Mutations in a minibinder against a KTSC domain-containing protein

The target is a KTSC domain-containing protein from Thermosporothrix.

Target sequence: MQQQNDFEVRAGKERIYTGNDAKEAHEVFKAAALKPEYYDRTIDLLYKGRLVAGFKERIGYRPTEDNRKQTDS

Starting binder sequence: SKNLIKYIKEFFRTVKKLAKAKTDNEAFKYFAQIVIILEKIAPQLGKKGRRRVLRKLQKYLTKVMKKAGLPWNLFTFKQSFKRLMN

Structure prediction before any mutation:
């Protein structure tokens, strides 16, 4: 109940960080936003269950597709 | 709303706490609180005022973080304000 992990980072539905180190949570959020395998999903940073930042690649290269530039959004 | 000035004052008070934070962890915790305060401010501004007012608050926060030696060009800060302005 009172064991608080204040920060959470999600890649889509997958929780990729939970803990109380705010700097680490921020760095995980930034790193996830750069991962090609996550380009098809939203990366979310939460603090105490509330969305602090969200990122979704709009015009990014998709990691599972060919290296064609016109296939990015 | 009549709460708008109250929340803007709370924003500036919390930014002052962020500037005096002794650890990066404290500073980012205050940043998260600032985002929550901005979520209370944004709906009260309507469409016309939102971009203008939130942009000014963003510039102020960026200036404070830069002066305090915090990562003022933080990717997360950009994404937070981008979301809030929409």
């Amino acid at each position: 109940m009172q064991q608080q992990n204040d920060f959470e980072v999600r890649a889509g539905k997958e929780r990729i960080y939970t803990g109380n180190d705010a700097k680490e949570a921020h760095e995980v959020f930034k790193a996830a936003a750069l991962k090609p395998e996550y380009y098809d999903r939203t990366i979310d940073l939460l603090y105490k269950g509330r969305l602090v930042a969200g990122f979704k690649e709009r015009i990014g290269y998709r990691p599972t597709e060919d290296n064609r530039k016109q296939t990015d959004s | 709303s009549k709460n708008l000035i109250k929340y803007i004052k709370e924003f500036f008070r919390t930014v002052k706490k962020l500037a005096k934070a002794k650890t990066d962890n404290e500073a980012f915790k205050y940043f998260a609180q600032i985002v929550i305060i901005l979520e209370k401010i944004a709906p009260q501004l309507g469409k016309k005022g939102r971009r203008r007012v939130l942009r000014k608050l963003q510039k102020y926060l960026t200036k404070v973080m830069k002066k305090a030696g915090l990562p003022w060009n933080l990717f997360t800060f950009k994404q937070s304000f981008k979301r809030l302005m929409n």

All structures and binding changes described here are computational predictions rather than experimental observations.

(1) With L74→A + S80→D, the complex is predicted to be looser than with the parent, the starting binder. In binder helix 4, L74 has no steady target contact, while S80 hydrogen-bonds to the backbone of target V52. The variant cannot be placed reliably, but a carboxylate may be poorly tolerated against that backbone.

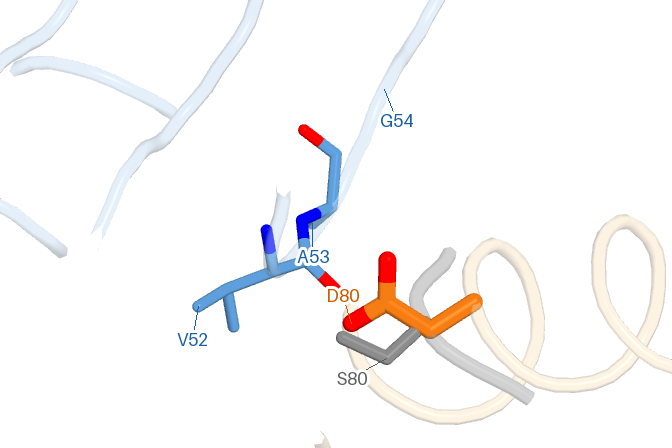
S80→D, overlaid on the parent's pose near target V52, A53 and G54, with the old side chain gray, the new one orange and target residues blue. In every panel, a dashed line is a polar contact in that particular model; only those that persist from model to model count as bonds in the text.

(2) Given A32→F + T76→Y, the variant is expected to fall short of the parent in binding. The parent's A32, in helix 2, lies against target Y47, and its T76, in helix 4, hydrogen-bonds to target H26 and touches F29. The new arrangement is uncertain; either aromatic ring could crowd its site.

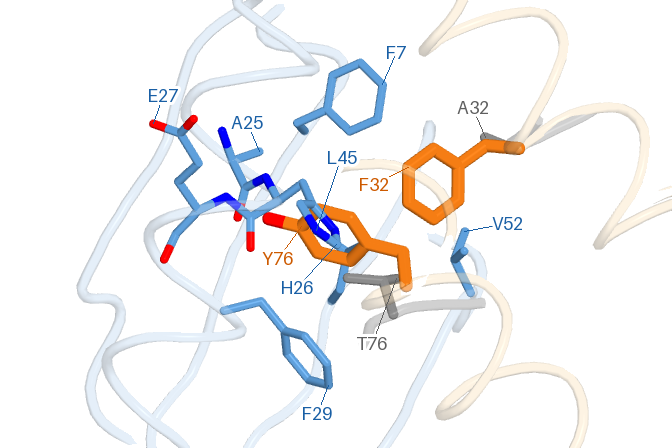
A32→F + T76→Y, overlaid on the parent's pose near target H26, F29, L45 and V52.

(3) The binder bearing A32→G + R83→H underperforms the parent in predicted binding. Its position on the target is unresolved. Glycine removes the methyl group that meets target Y47 and may destabilize the helix, while histidine may be too short to reproduce the hydrogen bond from R83, in helix 4, to the backbone of target L51.

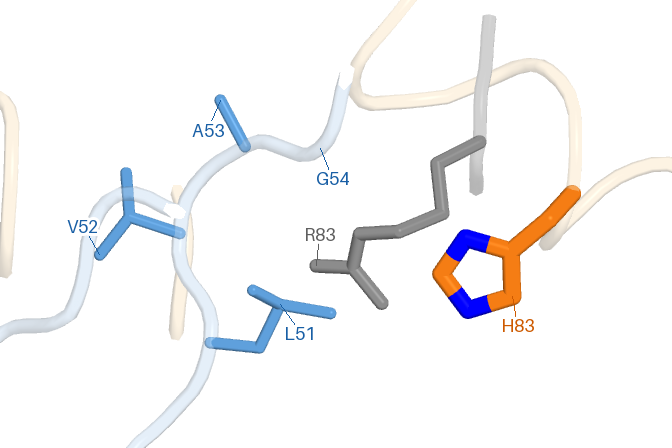
R83→H, overlaid on the parent's pose near target L51 and V52.

(4) If the binder carries A32→M + L74→V, it is predicted to bind less strongly. No dependable structure emerges. Since only A32 steadily touches the target in the parent, methionine's bulk beside target Y47 is a plausible cause, though the mutations are not separated.

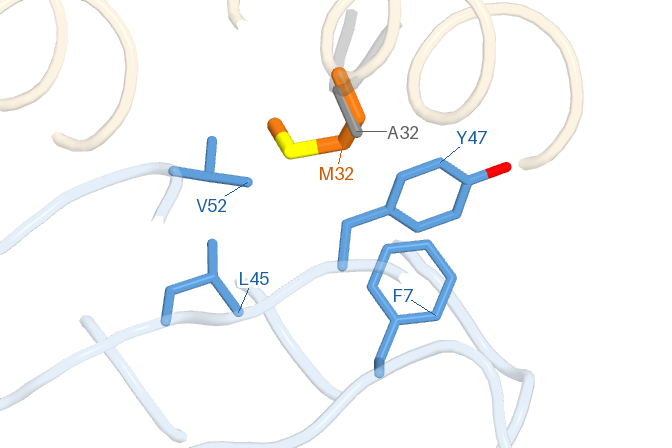
A32→M beside target F7, L45, Y47 and V52.

(5) With F31→V + V35→F, the modelled complex is likely looser than the parent's. Both original helix 2 residues rest on target V52, and the variant has no clear placement. Swapping them preserves composition, which suggests that the distribution of hydrophobic bulk matters.

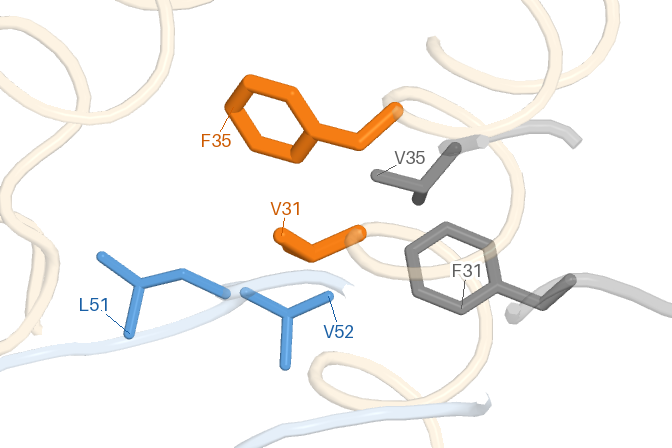
F31→V + V35→F beside target L51 and V52.

(6) Given N25→Y + L74→Y, binding is expected to fall below the parent's. N25, in binder helix 2, hydrogen-bonds to the backbone of target N20 and A22, where a loop enters a helix. The new contacts are uncertain, but tyrosine probably cannot reproduce the geometry of that compact amide.

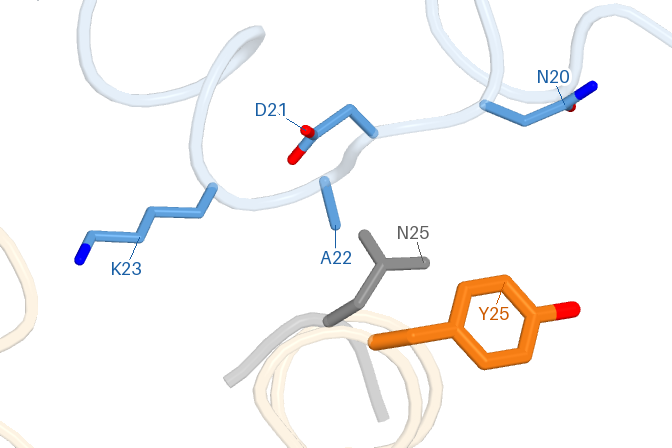
N25→Y, overlaid on the parent's pose near target N20, D21 and A22.

(7) The binder bearing V15→A + K29→E is predicted to outperform the parent, and replaces it. Binder K29 simply lies against target Y47; E29 keeps that contact, hydrogen-bonds to Y47 and forms a salt bridge with target K48. Binder F28 also gains target Y47 and V52, while binder N25 and F31 lose their packing against target D21 and V52, respectively. Charge complementarity is the likeliest explanation, since position 15, in helix 1, has no steady target contact, but neither mutation is tested alone.

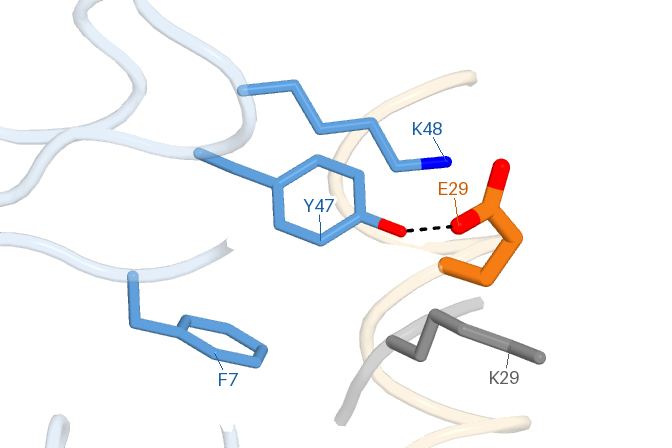
K29→E beside target F7, Y47 and K48.

(8) If the binder carries T76→N + S80→Y, it is predicted to bind far less strongly, and it cannot be positioned with confidence. The parent's hydrogen bonds to target H26 and the V52 backbone are both at risk, and tyrosine may be too large to sit against the target strand.

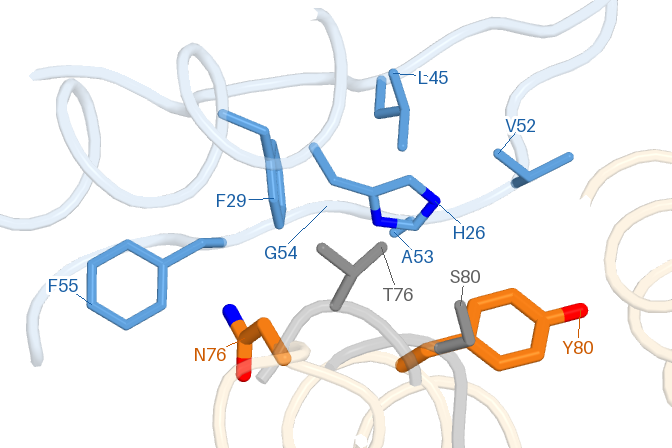
T76→N + S80→Y, overlaid on the parent's pose near target H26, F29 and V52.

(9) With F75→Y, the complex is predicted to be looser than the parent's. F75, in binder helix 4, nestles among target F29, K30, A33 and F55. Although the variant's geometry is unresolved, the only addition is a hydroxyl, which this largely nonpolar site probably accommodates poorly.

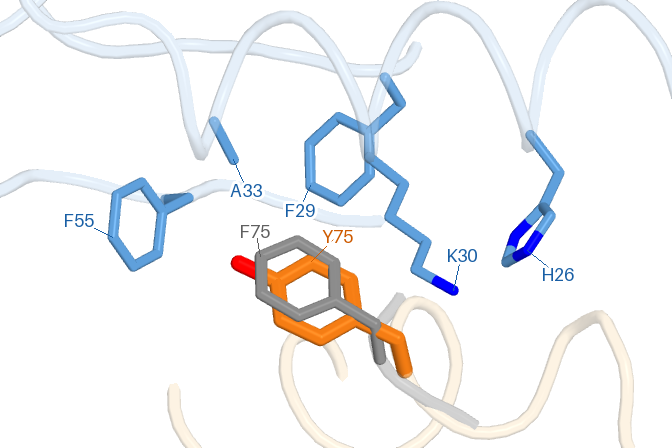
F75→Y beside target F29, K30, A33 and F55.

(10) Given A32→K, the variant is expected to fall far short of the parent in binding. No reliable placement is found, but here position 32 is isolated. A long, charged side chain may not fit where alanine meets target Y47, and could repel target K48.

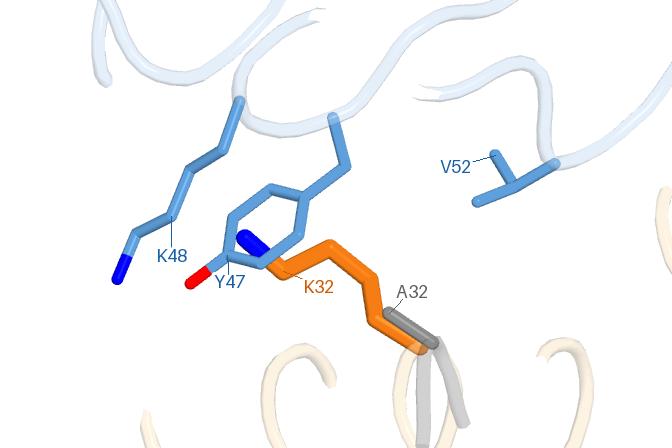
A32→K, overlaid on the parent's pose near target Y47, K48 and V52.

(11) The binder bearing W72→I + S80→L greatly underperforms the parent in predicted binding. W72, in binder helix 4, covers target A22, K23 and H26. The new contacts are undetermined, but isoleucine lacks the indole's broad face, while leucine cannot make serine's hydrogen bond and may crowd target V52.

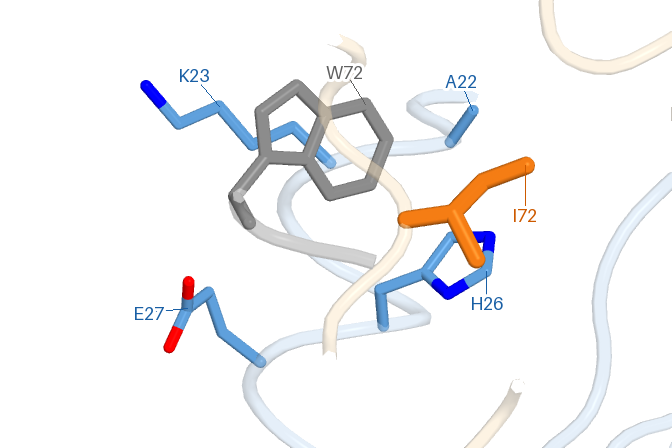
W72→I, overlaid on the parent's pose near target A22, K23 and H26.

(12) If the binder carries Q79→W + R83→V, it is predicted to bind much less strongly. In the parent's helix 4, Q79 lies against target F29 and F55, and R83 against target L51. The variant has no trustworthy arrangement; tryptophan may be too bulky, or valine too short.

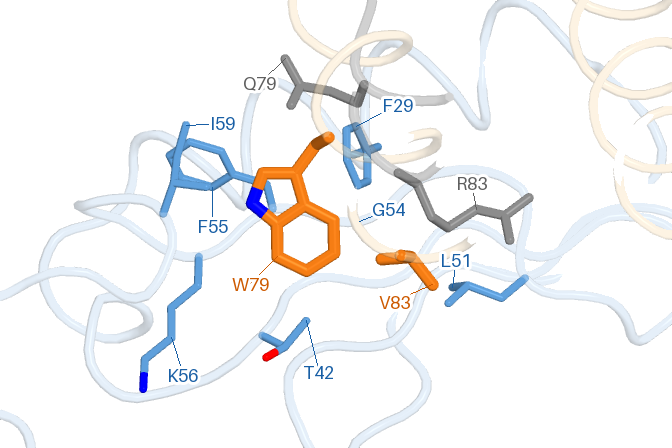
Q79→W + R83→V beside target F29, L51 and F55.

(13) With I36→Q + S80→A, the modelled complex is likely tighter than the parent's, and both mutations are kept. Q36, in helix 2, retains isoleucine's contact with target R50, while A80 trades the hydrogen bond to target V52 for packing against A53. Binder F31 regains target V52, and binder E39 loses a salt bridge to target R50. The serine hydrogen bond thus appears dispensable. The gain could reflect alanine's small, helix-favoring side chain or a more polar neighbor for the arginine.

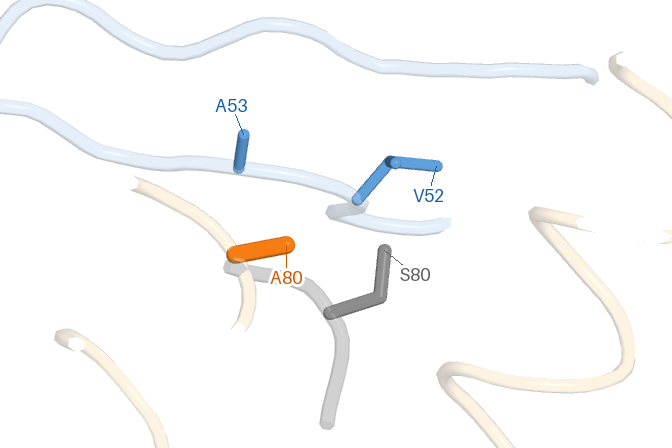
S80→A beside target V52 and A53.

(14) Given F77→A, the variant is expected to surpass the parent in binding, and becomes the new parent. Neither residue at this helix 4 position steadily touches the target, so the contacts do not explain the gain.

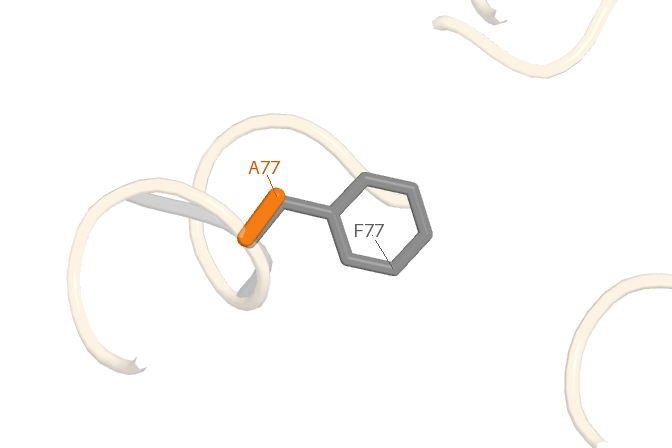
F77→A, with no target residue close enough to be drawn.

(15) The binder bearing F28→V + A80→N is predicted to underperform the parent by a wide margin. F28, in helix 2, spans target F7, A22, L45, Y47 and V52, whereas valine reaches only F7 and Y47. N80 hydrogen-bonds to the backbone of target V52, a residue A80 only grazes. Elsewhere, binder E29 gains a salt bridge to target R50 and binder T76 meets target A53, but T76 loses its hydrogen bond to target H26, and binder A32 and Q36 lose target Y47 and R50. The new bonds probably cannot offset an underfilled hydrophobic patch, though N80 may itself be costly.

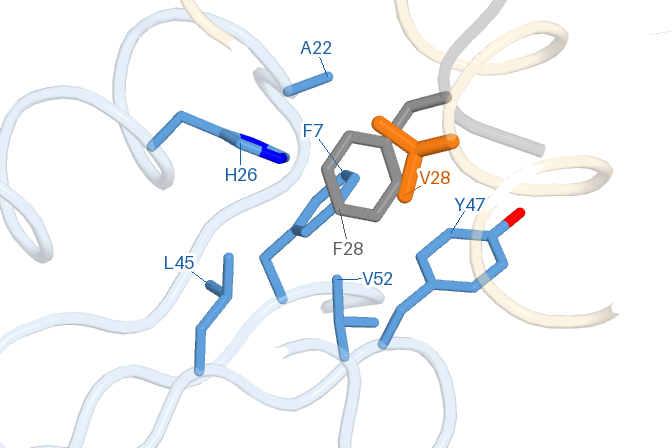
F28→V beside target F7, A22, L45, Y47 and V52.

(16) If the binder carries N73→L + T76→A, it is predicted to bind more strongly, and both mutations are carried forward. Binder position 73 only brushes target H26 before and after. A76 loses threonine's packing against target F29 but still hydrogen-bonds to H26, through its backbone. No added contact explains the gain; both new residues favor helices and may stabilize helix 4.

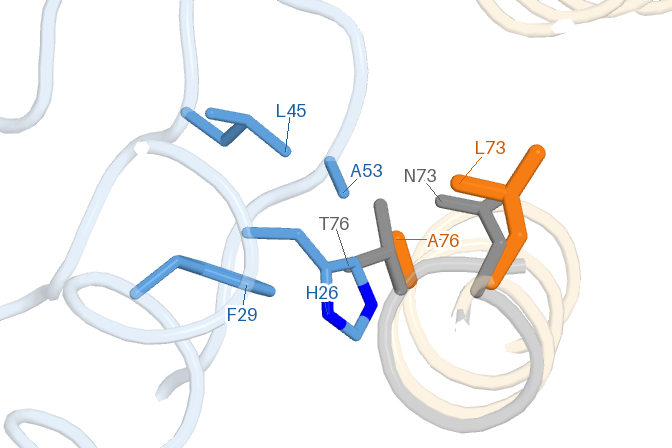
N73→L + T76→A beside target H26, F29, L45 and A53.

(17) With Q79→H + L84→I, the complex is predicted to be about as tight as with the parent, which is retained. H79 keeps glutamine's contact with target F55 but loses F29, and binder position 84 has no steady contact either way. Position 79 therefore seems to allow some variation.

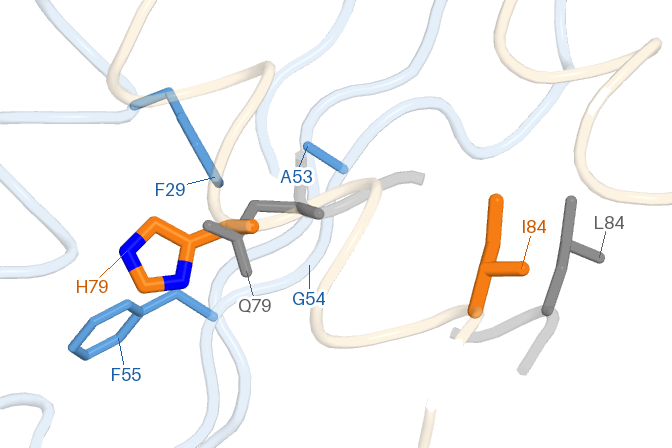
Q79→H + L84→I beside target F29 and F55.

(18) Given F75→L + A76→F, binding is expected to fall far below the parent's. L75 keeps target F29 and K30 and gains H26, but loses A33 and F55. F76 touches target H26, F29, L45 and A53, yet lacks the backbone hydrogen bond to H26. Binder D24 also gains packing and a salt bridge with target K23. The added contacts apparently cannot compensate for removing the ring at 75, crowding position 76, or both.

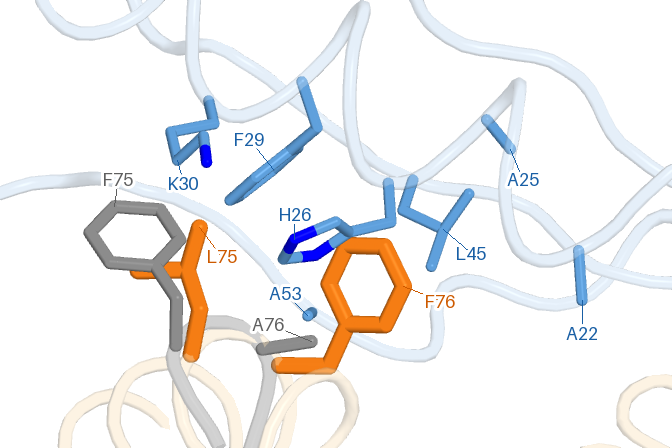
F75→L + A76→F beside target H26, F29, K30, L45 and A53.

The best design is variant 16, which carries V15→A + K29→E + I36→Q + N73→L + T76→A + F77→A + S80→A. Its interface is modelled with confidence, and it is predicted to bind far better than the starting binder.

Final sequence: SKNLIKYIKEFFRTAKKLAKAKTDNEAFEYFAQIVQILEKIAPQLGKKGRRRVLRKLQKYLTKVMKKAGLPWLLFAAKQAFKRLMN

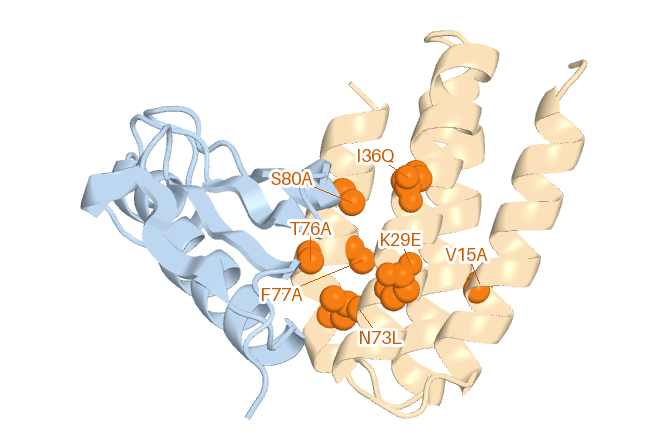
The final complex, with the target pale blue, the binder pale orange and side chains that differ from the start as orange spheres.

Against this target, the predictions favor aromatic anchors with small residues nearby. On binder helix 2, F28 fills the patch around target F7, L45 and Y47, while F31 and V35 cover target V52 and A32 fits against target Y47. Polar binder residues border this core: N25 bonds to the target backbone, acidic E29 pairs with target Y47 and K48, and Q36 meets target R50.

On binder helix 4, the favored anchors are W72 across target A22, K23 and H26, and F75 against target F29, A33 and F55. Binder Q79 and R83 extend the contact to target F55 and L51. Alanine is favored at binder positions 76 and 80, and also at 77, which has no steady target contact.

The clearest things to avoid are lysine at binder position 32 and a hydroxyl on the ring at 75. With less certainty, because the mutations come in pairs, the predictions also disfavor enlarging positions 32, 76 or 80, replacing N25 or R83, and exchanging the aromatic anchors for smaller aliphatic side chains.